User: The target is a type II toxin-antitoxin system YafQ family toxin from Helicobacter: MRELEYKKSFFKDAQVLAKNGFDLTILNPLLDKLRSGEALESKYKDHQLQGKLKDYREFHLKGDILVLYKITDTMLTLCAIDNHNNLFKRFSK

The starting nanobody, numbered sequentially along its chain, is: QVQLQESGGGLVQPGGSLRLSCAASGSTDRLYLAGWYRQPPGKQREWVATISDEGSTYYADSVKGRFAISRDNAKNTVYLQMNDLKPEDTAVYYCNAMLRYGFSWGQGTQVTVSS

Backbone model:
């Protein structure tokens, strides 16, 4: 069972979404699966990123909101949660 | 399954004060990022205040200067001190927190400000 870590950037993103009424508890079953080594359902389009971002994975949570994360045998690290355009701007450089 | 439990709600006159508490029911390490939200009658849930893991506080403009969020890590509890209460503060107040293994909402506590 992997440990769960939150990056500071994820804390900031989560606060913004929560202030706008986004229900972050919908993450719970997905985090449980990722911590236990289970695959997410195909609708979440969980996949590894390419190129400079190859150490990252992402999945589609709801609407245009994506979760950016890293995963090892022992650790699940949440890095960001934001819409596609913002994540692209923040991490493509 | 860990649940957050709010307490301290009630009926109060305009200008009065209440202190809300939010504590985890069951086993948990701590509340990482905690906040208070409220749902006025017939309206959407709105953000009120947030306290970070390191203790930084943030407030909605409508409550700034009147409400204070704080935490007691030894008790794993977050508080909302509400002063100078107004009728528009009437709502169900919910706490929300990032926990070690997920996110949780409390069940809510009613605050009614009426003369």
């Amino acid at each position: 069972m992997r440990e769960l870590e939150y990056k500071k950037s994820f804390f900031k993103d989560a606060q913004v979404l929560a202030k706008n009424g986004f229900d972050l508890t919908i993450l719970n079953p997905l985090l449980d699966k990722l911590r236990s080594g289970e695959a997410l359902e195909s609708k979440y389009k969980d996949h590894q990123l390419q190129g400079k971002l190859k150490d990252y994975r992402e999945f589609h949570l709801k609407g245009d909101i994506l979760v950016l994360y890293k995963i090892t045998d022992t650790m699940l690290t949440l890095c960001a949660i934001d819409n596609h355009n913002n994540l692209f701007k923040r991490f493509s450089k | 399954q860990v649940q957050l439990q709010e307490s301290g709600g009630g009926l109060v006159q305009p200008g009065g004060s209440l202190r809300l508490s939010c504590a985890a029911s069951g086993s948990t390490d701590r509340l990482y990022l905690a906040g208070w939200y409220r749902q006025p009658p017939g309206k959407q849930r709105e953000w009120v205040a947030t306290i970070s893991d390191e203790g930084s506080t943030y407030y909605a403009d409508s409550v700034k200067g009147r409400f204070a969020i704080s935490r007691d890590n030894a008790k794993n509890t977050v508080y909302l001190q509400m002063n100078d209460l107004k009728p528009e503060d009437t709502a169900v107040y919910y706490c929300n927190a990032m926990l070690r293994y997920g996110f949780s909402w409390g069940q809510g506590t009613q605050v009614t400000v009426s003369s």

All structures and outcomes here are computed predictions, not measurements.

Compare the variant with tryptophan in place of Tyr101, in CDR3, with the starting design: which is predicted to bind more tightly?

Reply: Neither; they look equivalent. Tyrosine rests against the target's Arg35, whereas tryptophan only grazes it, Leu4 and Tyr6. Gains and losses elsewhere may offset each other. The starting design remains the parent.

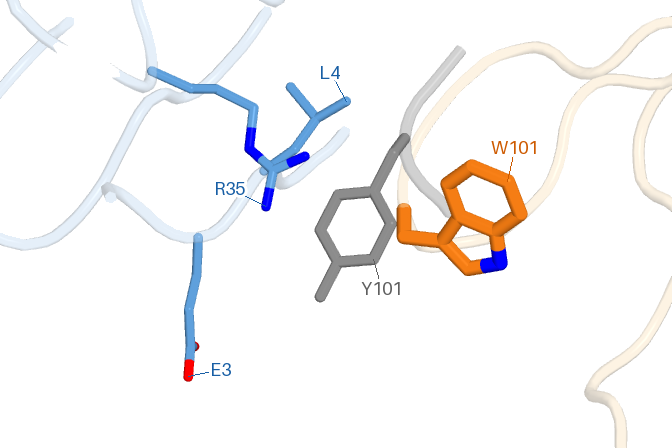
Tryptophan in place of Tyr101 near target Glu3, Leu4 and Arg35, with the old side chain gray, the new one orange and the target's residues blue. In every panel, a dashed line is a polar contact in that particular model; only those that persist from model to model count as bonds in the text.

User: With phenylalanine in place of Tyr58 and arginine in place of Ser104, is the binder expected to keep, gain or lose binding?

Reply: It is likely to keep it. In CDR2, Phe58 sits more snugly against target Gln15 than tyrosine does, while Arg104 in CDR3 only brushes target Thr25 and Asn28. Neither is carried forward.

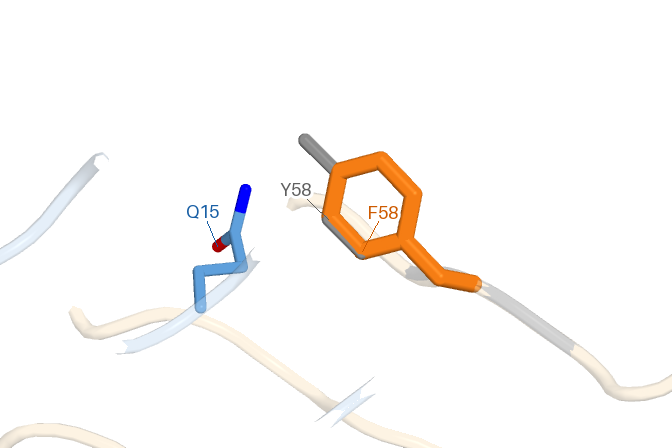
Phenylalanine in place of Tyr58 beside target Gln15, with the old binder laid onto the new pose.

User: Characterise the predicted outcome of leucine in place of Phe103.

Reply: Impaired binding. This CDR3 ring nestles among the target's Phe10, Leu24, Thr25 and Leu27, and its backbone hydrogen-bonds to Asn28. With leucine, the complex cannot be modelled reliably. Though also hydrophobic, leucine is probably too small and differently shaped to fill that site.

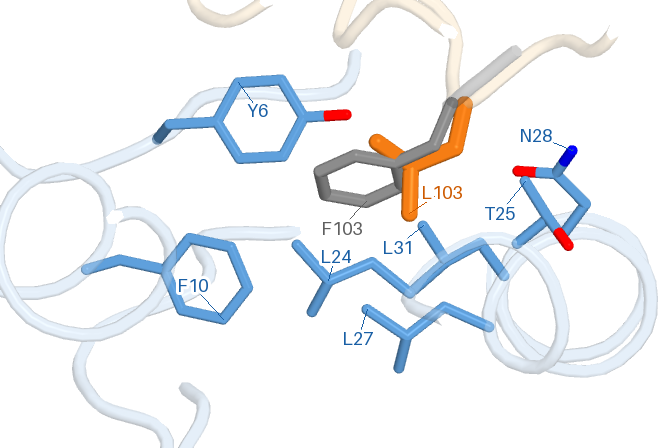
Leucine in place of Phe103 among target residues including Phe10, Leu24, Thr25 and Leu27.

User: Is predicted binding better with phenylalanine in place of Arg100, or not?

Reply: Not better; unchanged. Arg100 in CDR3 forms a salt bridge with target Glu3, while phenylalanine merely skims target Leu4 and Tyr6. The binder's Tyr101 also leaves target Arg35. The salt bridge seems dispensable here, but the parent stays.

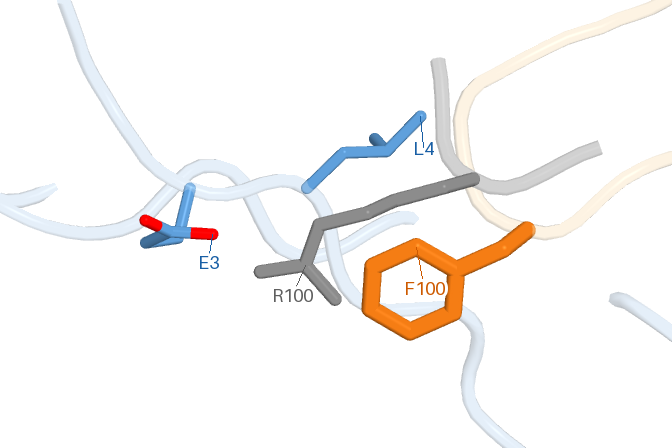
Phenylalanine in place of Arg100 near target Glu3 and Leu4.

User: Which should bind more tightly, the parent or a variant with histidine in place of Thr50 and tyrosine in place of Arg100?

Reply: The parent is predicted to. Its Thr50, in CDR2, lies against target Gln15, and its Arg100 pairs with target Glu3. The variant finds no dependable placement. Since position 100 tolerates phenylalanine, crowding by His50 is plausible, but neither replacement is isolated.

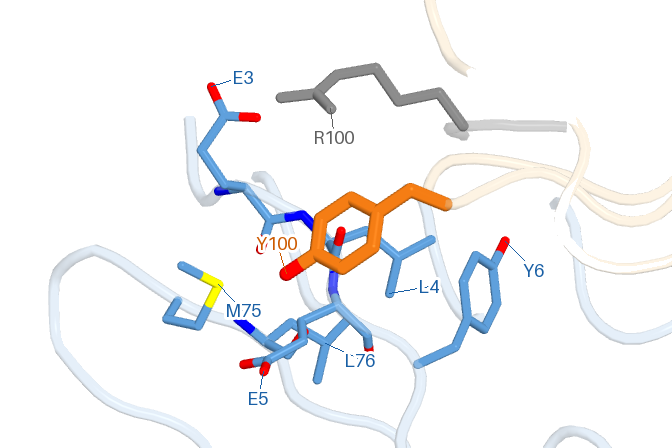
Tyrosine in place of Arg100 near target Glu3, Leu4, Glu5 and Tyr6, with the variant laid onto the parent's pose.

User: Would arginine in place of Tyr58, with leucine in place of Phe103, be expected to keep, gain or lose binding?

Reply: It is likely to lose binding. Tyr58 has only a glancing contact with target Gln15 to give up, but Phe103 has its hydrophobic site, and the modelled arrangement becomes uncertain. Leu103 does that alone, so this says little about Arg58.

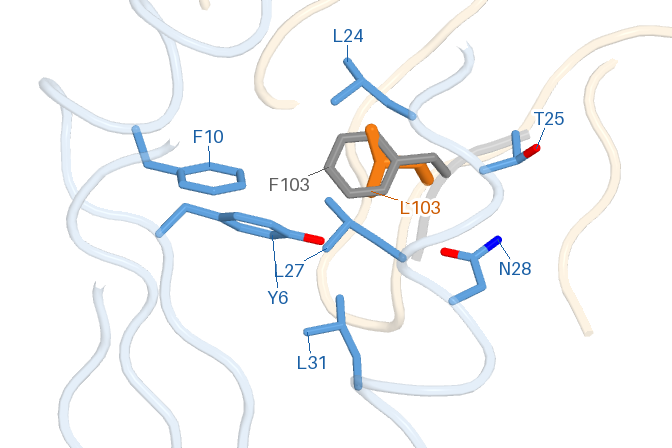
Leucine in place of Phe103 near target Phe10, Leu24, Leu27 and Asn28.

User: Characterise the modelled effect of aspartate in place of Thr50 and glutamate in place of Tyr101.

Reply: Impaired binding, with no trustworthy pose. Carboxylates replace neutral side chains that lean on target Gln15 and Arg35. Glutamate might suit Arg35, but target Glu3 is also nearby, and burying charge is costly. Either replacement could be responsible.

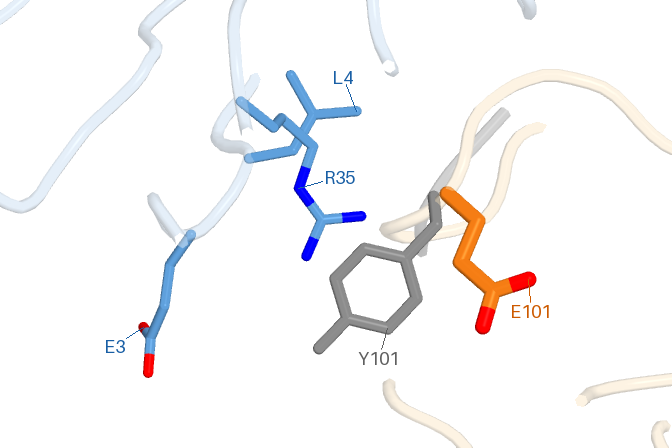
Glutamate in place of Tyr101 near target Glu3, Leu4 and Arg35.

User: Is binding predicted to be better with glutamine in place of Leu99 and arginine in place of Phe103?

Reply: No, it's worse, and the docking is unresolved. Leu99 in CDR3 bonds to target Tyr6 through its backbone, which glutamine could also do. Arginine brings charge to the phenylalanine's greasy site, making it the likelier cause, though the two change together.

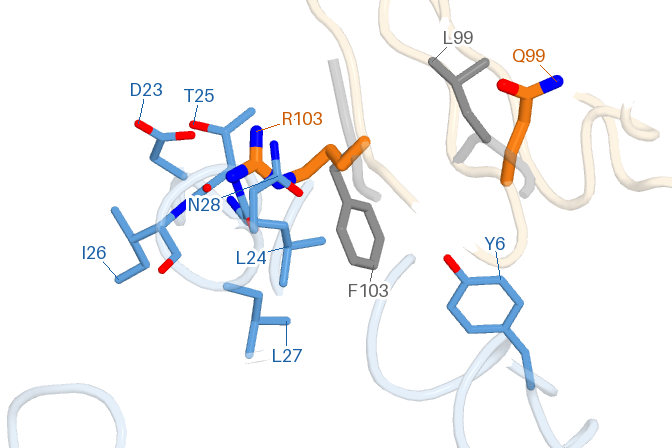
Arginine in place of Phe103 and glutamine in place of Leu99 near target Tyr6, Leu24, Leu27 and Asn28, with the variant laid onto the parent's pose.

User: Compare histidine in place of Ser104 with the parent: which is modelled as the tighter binder?

Reply: The histidine variant. Both residues only brush target Thr25, so the benefit may be indirect. The binder's Tyr37 gains a hydrogen bond to target Ala18's backbone, Arg100 gains a backbone bond to target Tyr6, and Leu33 shifts from target Phe11 to Ala14. This becomes the parent.

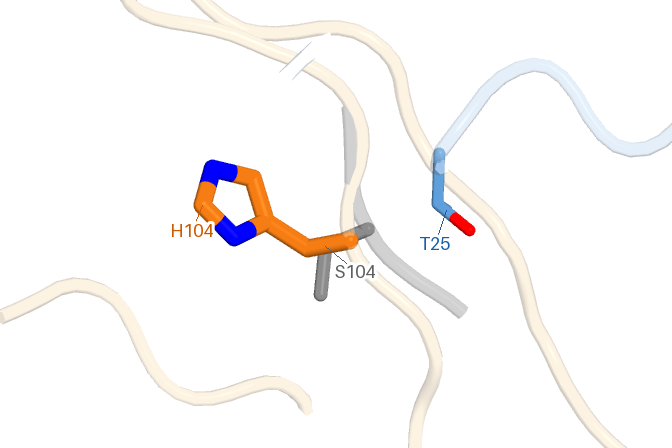
Histidine in place of Ser104 beside target Thr25.

User: Should leucine in place of Arg100 keep, gain or lose binding?

Reply: It is predicted to lose it. Arginine now provides both the salt bridge to target Glu3 and the backbone bond to Tyr6, and leucine leaves no credible pose. Lost charge is an incomplete explanation, since the earlier parent tolerates phenylalanine; shape or the changed background may matter.

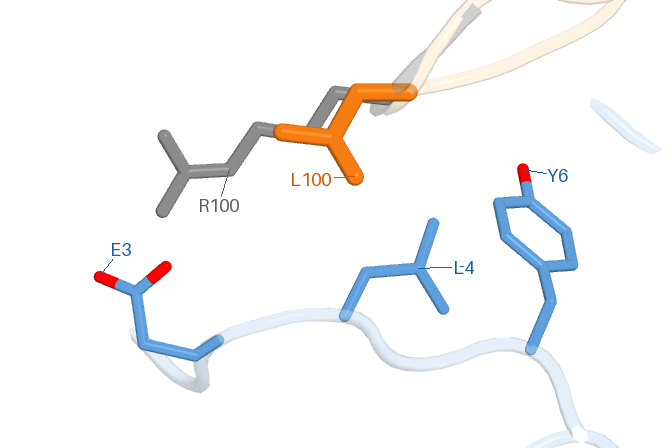
Leucine in place of Arg100 near target Glu3, Leu4 and Tyr6.

User: Characterise the computed outcome of tryptophan in place of Leu99.

Reply: Impaired binding. The backbone bond to target Tyr6 fades to a faint touch, while the binder's Met98 loses target Phe10 and Tyr101 loses target Leu4. The bulky ring probably disturbs how CDR3 lies along the target's strand.

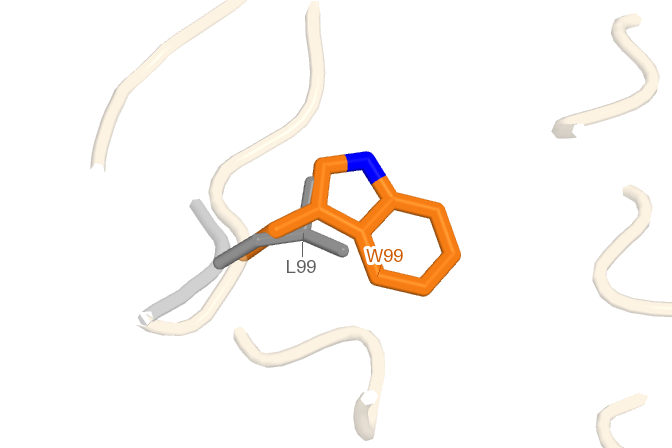
Tryptophan in place of Leu99, with no target residue close enough to draw.

User: Is predicted binding better with proline in place of Asp53 and aspartate in place of Tyr58?

Reply: Better, yes. In CDR2, proline lays its nonpolar ring against target Phe11, which Asp53 hardly reaches. Position 58 trades packing on target Gln15 for a salt bridge with Lys19. Together they appear to outweigh lost contacts from framework Tyr37 and Trp105, though their shares are unknown. Both join His104 in the new parent.

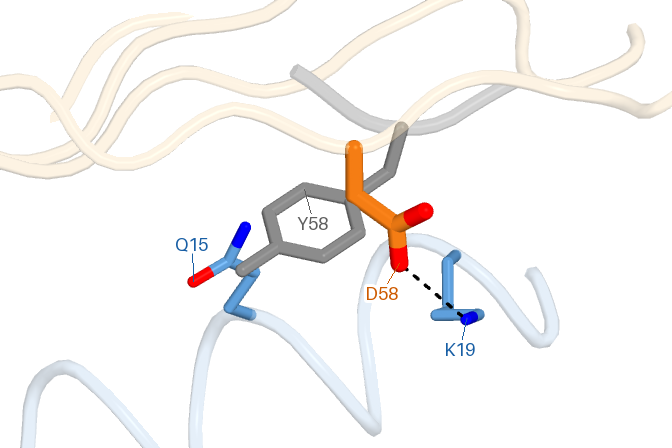
Aspartate in place of Tyr58 near target Gln15 and Lys19.

User: Which is expected to bind more tightly, the parent or a variant with tyrosine in place of Pro53 and arginine in place of Tyr101?

Reply: The parent is. Tyr53 gives up target Phe11 and finds no lasting partner. Tyr101 hydrogen-bonds to target Glu3 and lies against Leu4 and Arg35, whereas Arg101 puts a positive charge near Arg35, probably causing repulsion.

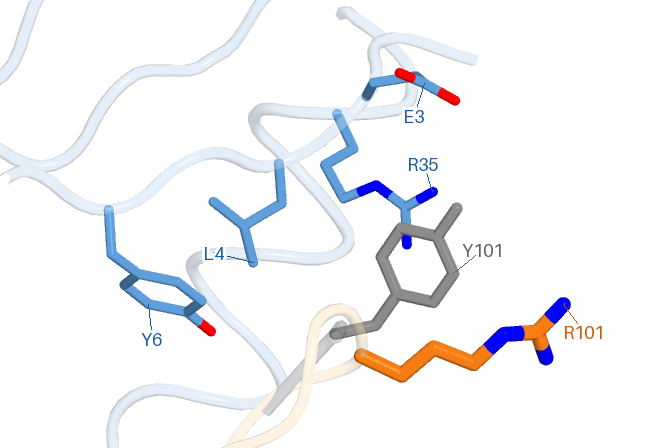
Arginine in place of Tyr101 near target Glu3, Leu4, Tyr6 and Arg35.

User: Is asparagine in place of Ser56 expected to keep, gain or lose binding?

Reply: It is likely to keep it. This CDR2 serine has no consistent target contact, and asparagine only just reaches target Gln15. The position seems peripheral, and serine stays.

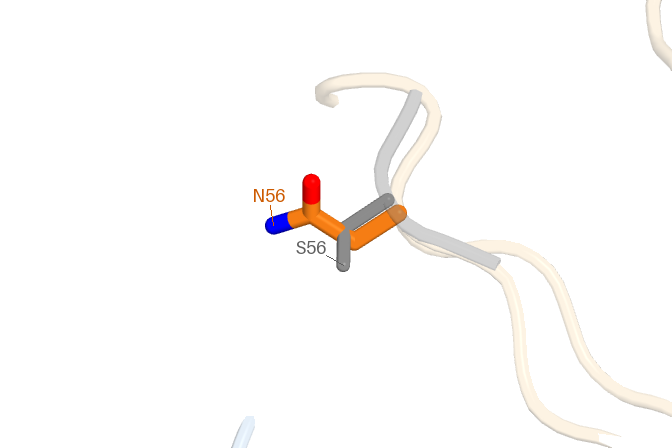
Asparagine in place of Ser56, with no target residue near enough to show.

User: Characterise the predicted effect of lysine in place of Arg100.

Reply: Unchanged binding. Lysine keeps the backbone bond to target Tyr6 but not the salt bridge to Glu3, again suggesting that the pairing is optional. The parent keeps arginine.

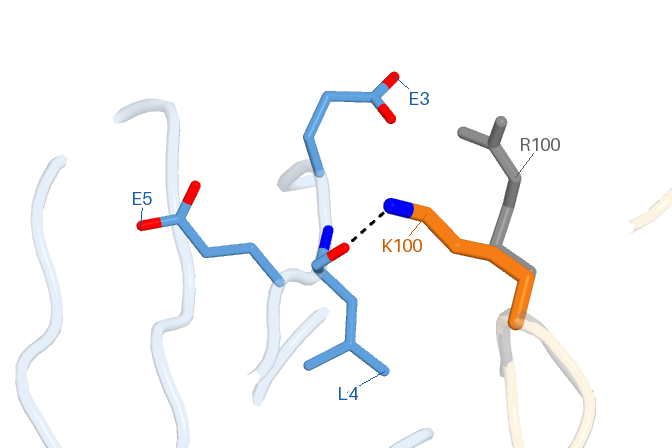
Lysine in place of Arg100 near target Glu3, Leu4 and Glu5.

User: Is modelled binding better with tyrosine in place of Pro53 alone?

Reply: Not better; about the same, although the contact with target Phe11 disappears. That points to Arg101 as the liability in the earlier pair, and suggests that proline's packing is not essential. Pro53 stays.

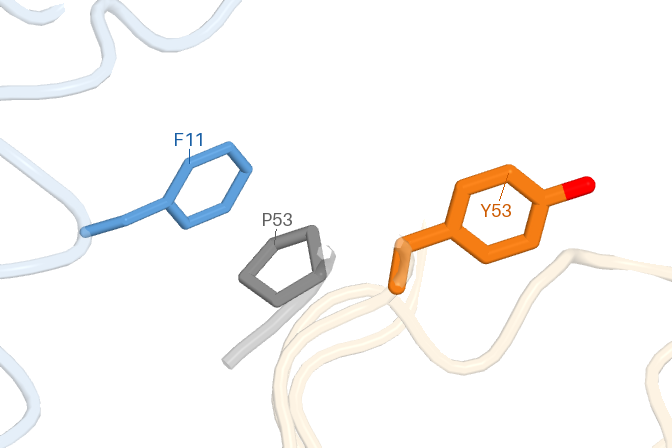
Tyrosine in place of Pro53 near target Phe11.

User: Compare tyrosine in place of Gly102 with the parent: which is predicted to hold the target more tightly?

Reply: The parent is. Its CDR3 glycine lightly touches target Tyr6 and Asn28, while tyrosine presses against Asn28 and Asp32 and hydrogen-bonds to Asp32 and Arg35. The backbone bond to Tyr6 moves from the binder's Arg100 to Tyr101. These added contacts don't explain the loss; the loop may need glycine's flexibility.

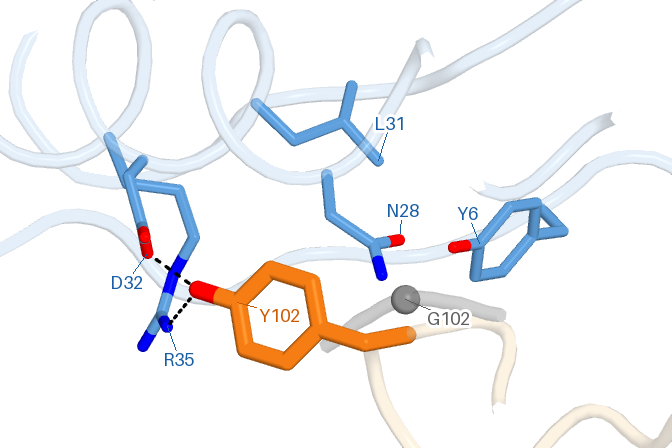
Tyrosine in place of Gly102 near target Tyr6, Asn28, Asp32 and Arg35.

User: Would asparagine in place of Leu99 keep, gain or lose predicted binding?

Reply: It is likely to keep it. Leu99 only grazes target Tyr6 in this parent, while asparagine makes a backbone bond to it and the binder's Tyr32 gains contact there. However, Arg100 loses its bond to Tyr6, and Tyr101 loses target Leu4. Modest size seems to matter more than polarity. Leucine stays.

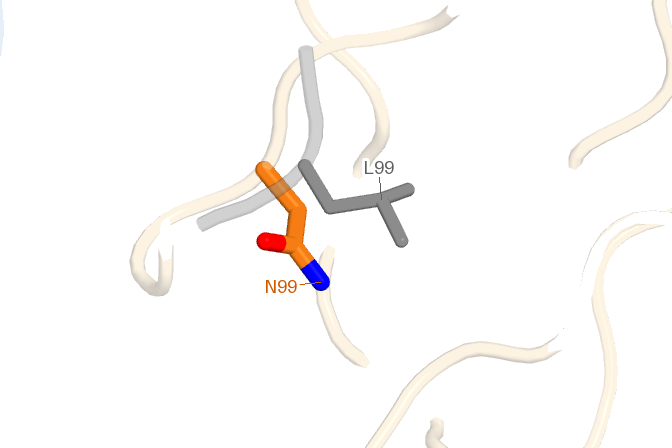
Asparagine in place of Leu99, with no target residue within drawing range.

User: Characterise the predicted outcome of alanine in place of Met98.

Reply: Greatly improved binding. At this CDR3 position, alanine contacts target Tyr6 and Phe11 just as methionine does. The binder's Tyr32 now meets Tyr6, Gly102 takes over the backbone bond to it from Arg100, and Trp105 regains a hydrogen bond to target Asp23. Removing bulk plausibly lets the surfaces settle together. This becomes the parent.

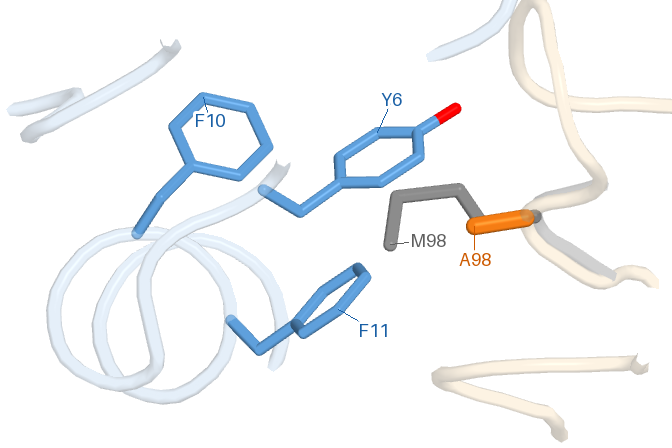
Alanine in place of Met98 near target Tyr6, Phe10 and Phe11.

User: Which design is best overall, and what does this target want from a binder?

Reply: The design carrying Pro53, Asp58, Ala98 and His104 has a confidently modelled interface and is predicted to bind far better than the start: QVQLQESGGGLVQPGGSLRLSCAASGSTDRLYLAGWYRQPPGKQREWVATISPEGSTDYADSVKGRFAISRDNAKNTVYLQMNDLKPEDTAVYYCNAALRYGFHWGQGTQVTVSS

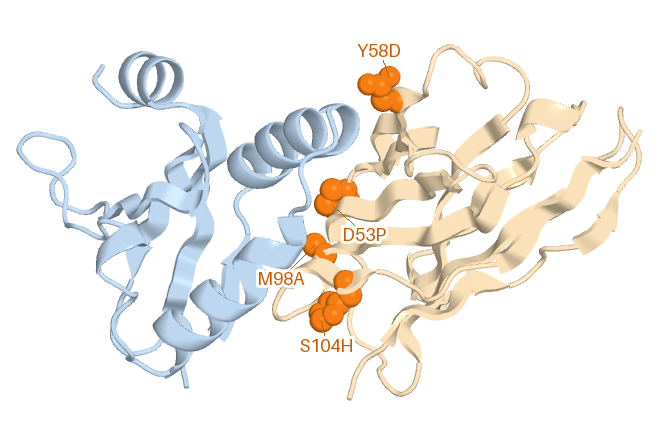
The whole final complex, with the target pale blue, the binder pale orange and the side chains that differ from the start as orange spheres.

The predictions favor a CDR3 that fits closely against target Tyr6: a small side chain at binder position 98, a modest one at 99 and glycine at 102, the latter two making backbone bonds. They favor phenylalanine at 103 among target Phe10, Leu24 and Leu27, an aromatic ring at 101 beside target Arg35, and histidine at 104. Position 100 accepts arginine or lysine.

Outside CDR3, the favored design covers target Phe11 with Tyr32, Leu33 and Pro53, keeps Thr50 against target Gln15, and meets target Lys19 with Trp47 and the acidic Asp58. The predictions argue against bulk at 98, 99 or 102, leucine at 100 or 103, and positive charge at 101 next to target Arg35.